# A helical minibinder against interferon regulatory factor 7

The starting design is a 91-residue minibinder that lays its third helix across a positively charged face of its target, with its first helix touching one edge. The target is interferon regulatory factor 7 from Durocryptodira, and the sequence shown may cover just one domain.

Target: LCHYRGSQKLRFACWLIKQINSKNYEGLRWVDKDHTQFRIPWKHTSRKDINPNDYKIFKAWAITSGKYNEKLKDLAKWKTNFRCALRSTNMFLMVQDNSKTSEDPHKVYKIISPSPDAVTAANALTTKSKDAGNTG

Starting design: SYLFLVKKFLKKGKALLKMQKKLGKYMSKKMKKKFEKAQKEYVKFVKEFEKVKDDEDKLYKLALKLEIFIEDNMDALMDIEKAKAAAEAAQ

Early in the third helix, the binder's Tyr60, Leu64 and Glu67 meet a target loop running from His44 to Lys48. Further along, its Glu71, Asp75 and Asp79 face a target helix bearing Lys79, Arg83 and Arg87. Every structure and outcome here is computed, and nothing has been measured. Each trial starts from the best design so far, called the reference, and is compared with it.

## The third helix and its surroundings

What happens when the binder's Asn73 goes to Gln? Predicted binding is about the same, and the reference stays. Neither amide makes a lasting contact with the target, so the extra length seems to have nothing to reach.

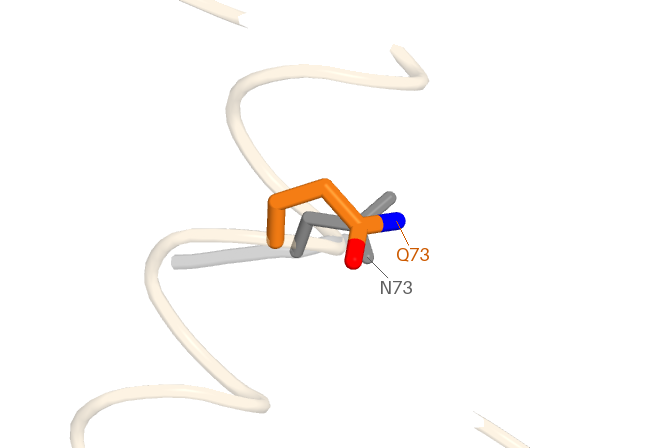
Asn73 to Gln, with the old side chain gray and the new one orange; target residues, blue in these close-ups, are too distant to appear here. Dashes in these pictures mark polar contacts in a single prediction; the discussion ignores those that don't recur across predictions.

How does the design fare with Leu5 to Arg and Asp79 to Glu together? The modelled interaction gets weaker, and both are dropped. In the first helix, Leu5 only grazes the target's Ser46, whereas Arg5 rests against it and hydrogen-bonds to the backbone of Thr45. Glu79 keeps the salt bridge to the target's Arg87. These contacts do not explain the decline.

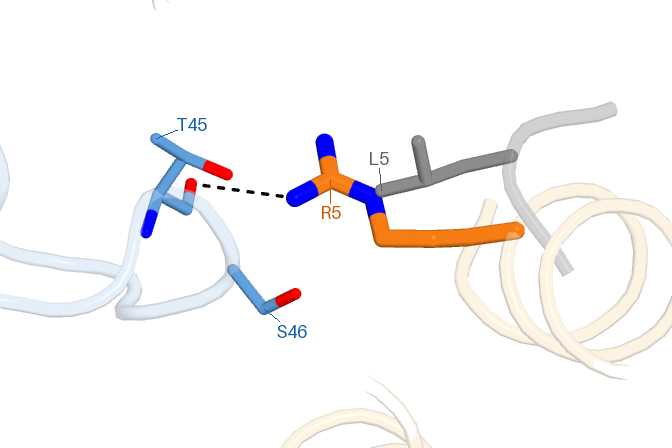
Leu5 to Arg beside the target's Thr45 and Ser46.

What does Glu71 to Val do, in the middle of the binding face? It gives a far poorer predicted binder, which is discarded. Glu71 hydrogen-bonds to the target's Trp42 and forms salt bridges with Lys79 and Arg83. With valine, the binder cannot be placed reliably, presumably because a short hydrocarbon offers those polar groups no partner.

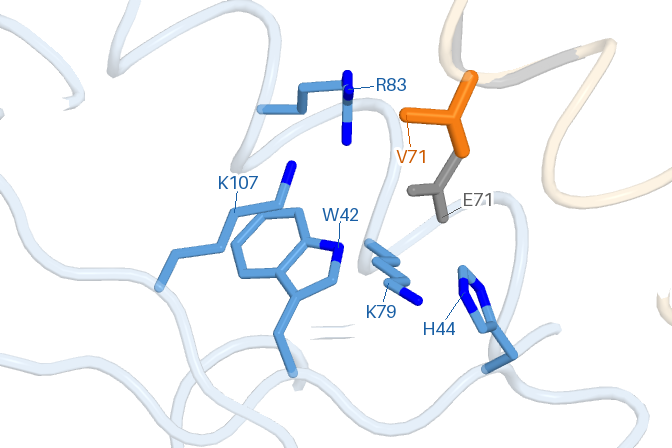
Glu71 to Val, laid onto the reference pose near the target's Trp42, Lys79 and Arg83.

And Ile68 to Ser, one turn earlier? Predicted binding is stronger, and this becomes the reference. Ile68 lies against the target's His44 and Lys100. Ser68 instead hydrogen-bonds to His44, and the binder's Leu64 gains contact with that histidine too. A small hydroxyl appears to suit this polar spot better than a branched hydrocarbon.

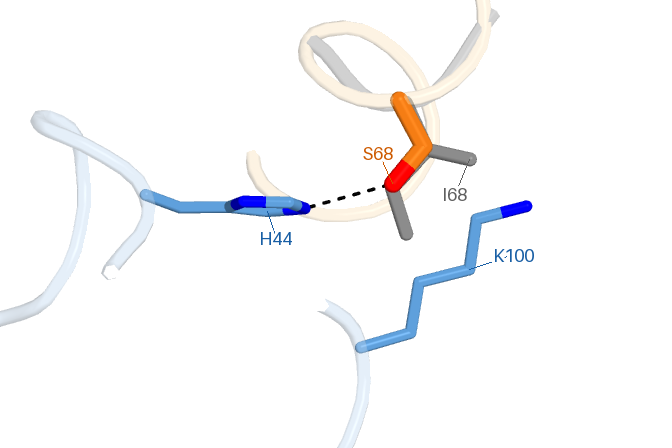
Ile68 to Ser with the target's His44 and Lys100.

## Facing the target's His44 to Lys48 loop

What follows from Phe9 to His, Asp57 to Glu and Glu67 to Gln? The variant is far inferior by the score and is set aside. In the reference, Phe9 skims the target's Ser46, Asp57 pairs with its Lys48, and Glu67 hydrogen-bonds to its Thr45 and Ser46 while pairing with its Lys79. The variant sits differently: His9 and Gln67 bond to the target's backbone around Met94, and Glu57 has no steady partner. No single replacement can be blamed for the move.

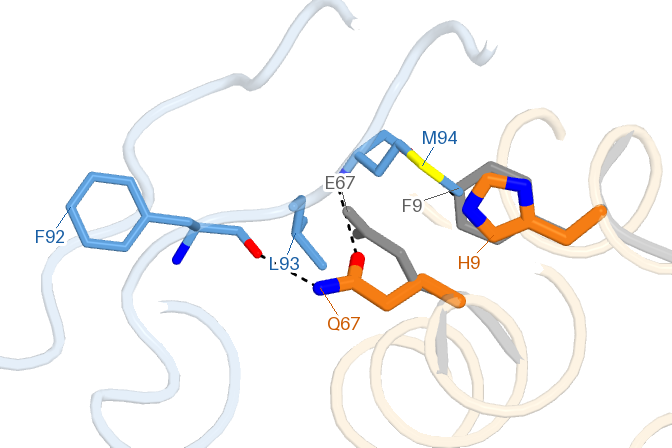
Glu67 to Gln and Phe9 to His near the target's Phe92, Leu93 and Met94, with the old binder laid onto the new pose.

How about Asp57 to Asn with Tyr60 to Phe? The modelled interaction gets much weaker, so neither is kept. Asn57 loses the salt bridge to the target's Lys48. Phe60 still leans on the target's Arg47 and Lys48, but without the hydroxyl it loses the hydrogen bond to the Lys48 backbone. Either polar link, or both, could account for the drop.

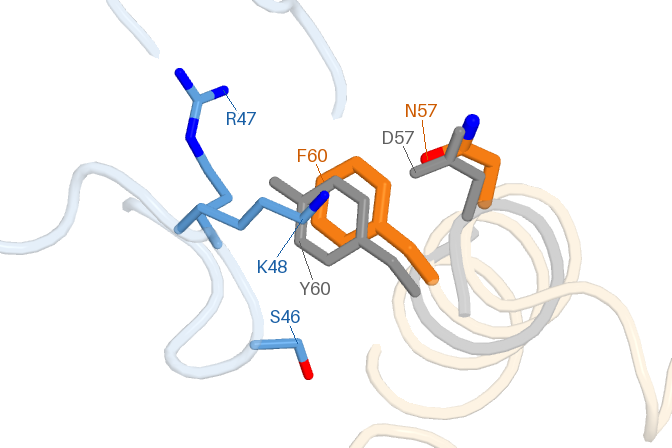
Tyr60 to Phe and Asp57 to Asn beside the target's Ser46, Arg47 and Lys48.

## The middle of the binding face

Suppose Glu67 goes to Ile, Glu71 to Lys and Asp75 to Asn: what then? Predicted binding is far weaker, and the reference stands. The trial removes the acids that pair with the target's Lys79, Arg83 and Arg87, and no trustworthy arrangement emerges. Lost attraction, perhaps worsened by repulsion from the new lysine, is the likely cause.

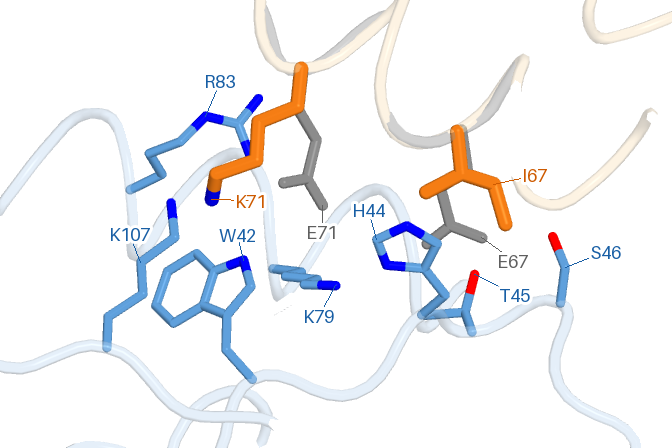
Glu71 to Lys and Glu67 to Ile, laid onto the reference pose near the target's Trp42, Thr45, Lys79 and Arg83.

What if the same positions take Glu67 to Gly, Glu71 to Asp and Asp75 to Lys? This is expected to be a much weaker binder and is also dropped. Its placement is uncertain. Glycine has no side chain to hold the target's loop, and lysine reverses the charge facing the target's Arg83 and Arg87. Asp71 keeps its charge, and its own effect cannot be separated here.

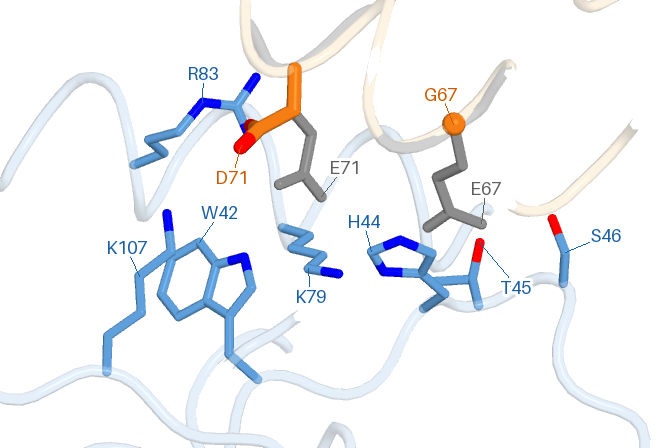
Glu71 to Asp and Glu67 to Gly, laid onto the reference pose near the target's Trp42, Ser46, Lys79 and Arg83.

Where do Glu71 to Tyr and Asp72 to Gln lead? They yield a far poorer predicted binder, leaving the reference unchanged. Again there is no dependable pose. Asp72 only brushes the target's Lys100, so the valine result makes the loss of the acid at 71 the likelier cause.

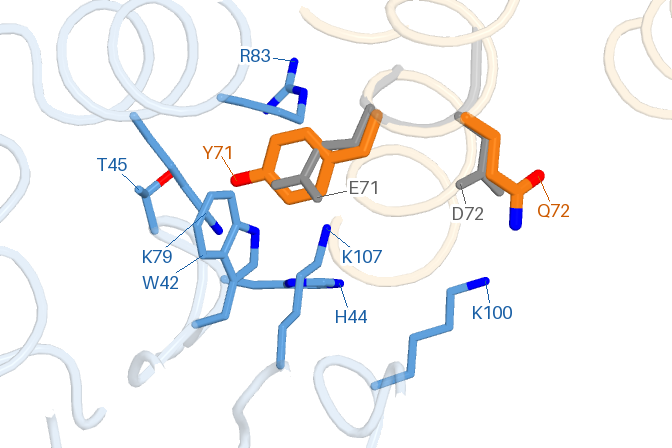
Glu71 to Tyr and Asp72 to Gln, laid onto the reference pose near the target's Trp42, Lys79, Arg83 and Lys100.

## Around the target's His44 and the edges of the site

What comes of Ser68 to Leu, Leu77 to Glu and Lys82 to Glu? Predicted binding is weaker, and none is carried forward. Leu68 touches the target's Lys100 but gives up the hydrogen bond to His44. Glu77 keeps contact with the target's Leu1, while Glu82 trades hydrogen bonds to the target's Asn90 and Arg87 backbone for a salt bridge with Arg87. The lost bonds may outweigh the better charge match.

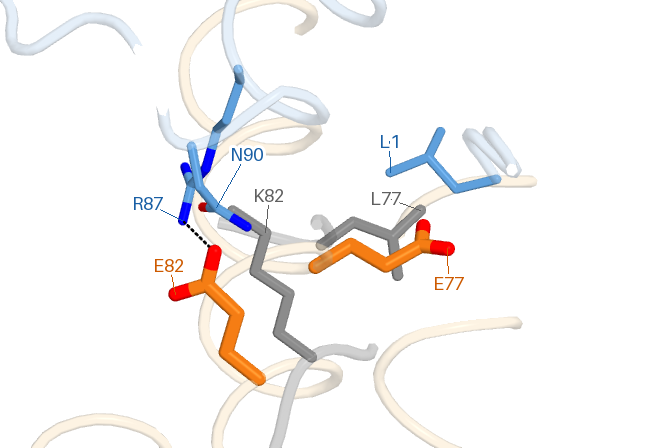
Lys82 to Glu and Leu77 to Glu with the target's Leu1, Arg87 and Asn90.

How does Ser68 to Lys do alone? It is inferior by the score, so serine stays. Lys68 gains a salt bridge to the target's Asp97, but loses the bond to His44 and lies against Lys100. A positive charge beside that target lysine may cost more than the new pair returns.

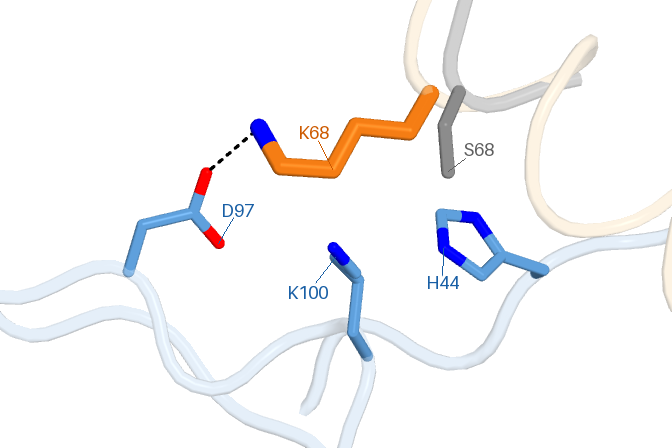
Ser68 to Lys among the target's His44, Asp97 and Lys100.

Over in the first helix, what does Phe9 to Leu bring? The modelled interaction is essentially unchanged, and Phe9 remains. Both side chains merely graze the target's Ser46. Backbone hydrogen bonds involving the binder's Tyr2 and Asp75 disappear at no evident cost.

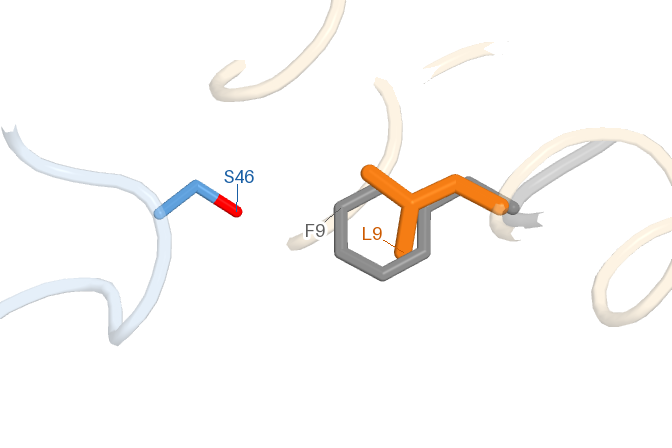
Phe9 to Leu near the target's Ser46.

What about Ser68 to Glu? Predicted binding holds about level, and the reference keeps serine. The hydrogen bond to the target's His44 gives way to a salt bridge with Lys100, apparently an even exchange. Set beside the lysine trial, this suggests that the spot accepts negative charge more readily than positive.

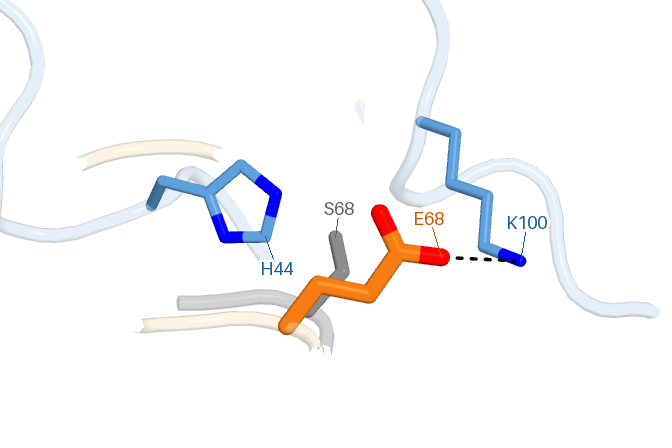
Ser68 to Glu with the target's His44 and Lys100.

How do Phe9 to Ile and Leu64 to Pro play out? The result is a poorer predicted binder and is not kept. Ile9 has no steady target contact. Leu64 nestles against the target's His44, Ser46 and Arg47, whereas Pro64 reaches only His44. Proline also lacks a backbone amide hydrogen and may disturb the helix.

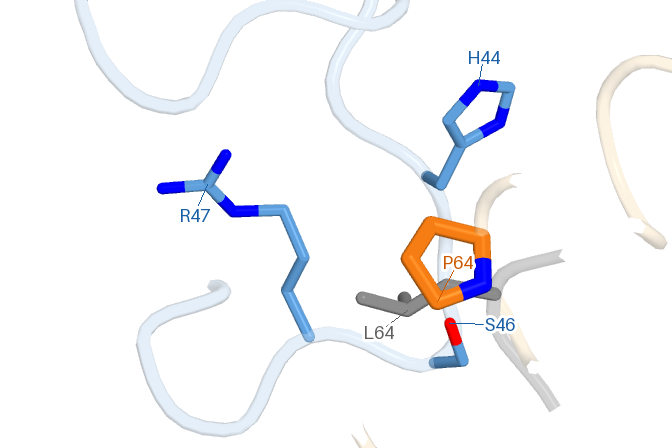
Leu64 to Pro beside the target's His44, Ser46 and Arg47.

## Spanning the target's loop and helix

What happens with Ala63 to Leu and Met74 to Glu? The modelled interaction gets stronger, and both enter the reference. Leu63 settles against the target's Ser46, which alanine scarcely reaches. Glu74 keeps methionine's contact with the target's Thr80 and adds a hydrogen bond to it and a salt bridge to Arg83. Closer fit and complementary charge could each contribute.

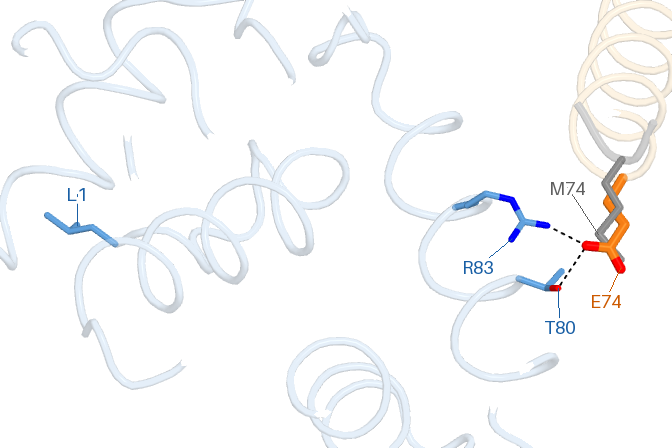
Met74 to Glu with the target's Leu1, Thr80 and Arg83.

And what of Leu64 to Met, Glu71 to Asp and Lys82 to Gln? The variant is superior by the score and becomes the reference. Met64 preserves leucine's loop contacts. Asp71 still engages the target's Trp42 and Arg83 and swaps Lys79 for Lys107, though it sits near the like charge of Asp97. Gln82 hydrogen-bonds to the target's Arg87, replacing lysine's bonds to that residue's backbone and to Asn90, and the binder's Asp72 now pairs with the target's Lys100. Credit cannot be divided, but the shorter acid is evidently acceptable at 71 in this setting.

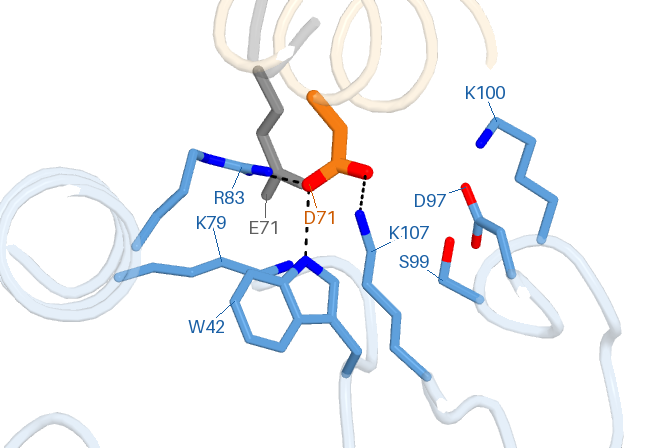
Glu71 to Asp among the target's Trp42, Lys79, Arg83, Asp97 and Lys107.

What does Glu67 to Gln do by itself? Predicted binding is far weaker, and glutamate stays. Glu67 hydrogen-bonds to both the backbone and the side chains of the target's Thr45 and Ser46, and pairs with Lys79. Glutamine is nearly the same size, yet leaves the binder without a reliable placement, which points to the charged carboxylate as the feature that matters.

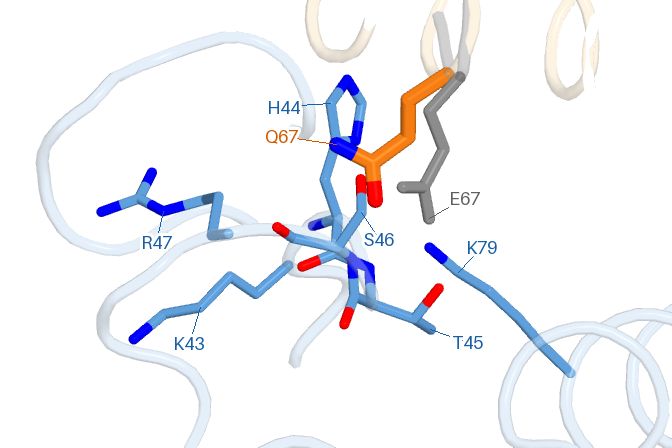
Glu67 to Gln, laid onto the reference pose near the target's His44, Thr45, Ser46 and Lys79.

How does the design respond to Ser68 to Gln, Glu74 to Pro and Asp75 to Glu? It is expected to be a much weaker binder, and the reference holds. Gln68 still bonds to the target's His44. Pro74 loses the polar links to the target's Thr80 and Arg83 and may distort the helix. Glu75 keeps a salt bridge to the target's Arg83 but loses those to Arg87 and Lys107. Any of these replacements may contribute.

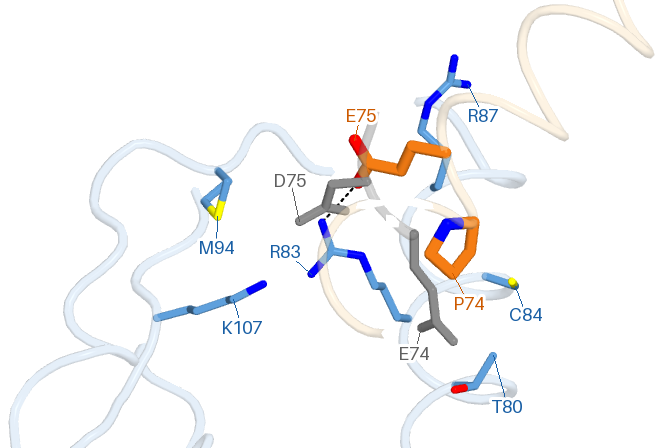
Asp75 to Glu and Glu74 to Pro with the target's Thr80, Arg83, Arg87 and Lys107.

## The whole interface

The best design carries Ala63 to Leu, Leu64 to Met, Ile68 to Ser, Glu71 to Asp, Met74 to Glu and Lys82 to Gln. It is a far better predicted binder than the start, with a confidently modelled interface.

Final design: SYLFLVKKFLKKGKALLKMQKKLGKYMSKKMKKKFEKAQKEYVKFVKEFEKVKDDEDKLYKLLMKLESFIDDNEDALMDIEQAKAAAEAAQ

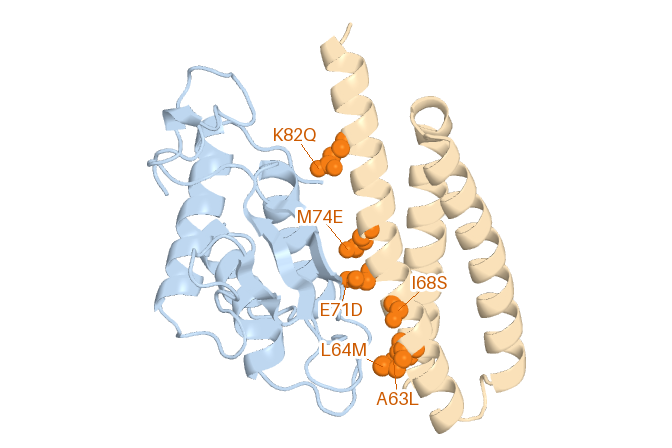
The final complex, with the target pale blue, the binder pale orange and the side chains that differ from the start as orange spheres.

What, then, does this target want? The predictions favor a helix with an acidic face. The clearest needs are glutamate at binder position 67, holding the target's Thr45, Ser46 and Lys79, and an acid at 71, meeting its Trp42 and Arg83. Acids at 74, 75 and 79 extend that face along the target's arginines, although none is tested alone.

Along the target's loop, the favored design has tyrosine at 60, sizeable hydrophobic side chains at 63 and 64, and serine at 68, where glutamate does about as well. At the far end, it has neutral glutamine at 82 beside the target's Arg87.

The predictions argue against removing the charge at 67 or 71 and against lysine or bulky hydrocarbons at 68. From combined replacements, they also discourage proline within the binding helix and giving up the polar links to the target's Lys48. A new salt bridge does not guarantee stronger predicted binding, so weigh each contact gained against those it displaces.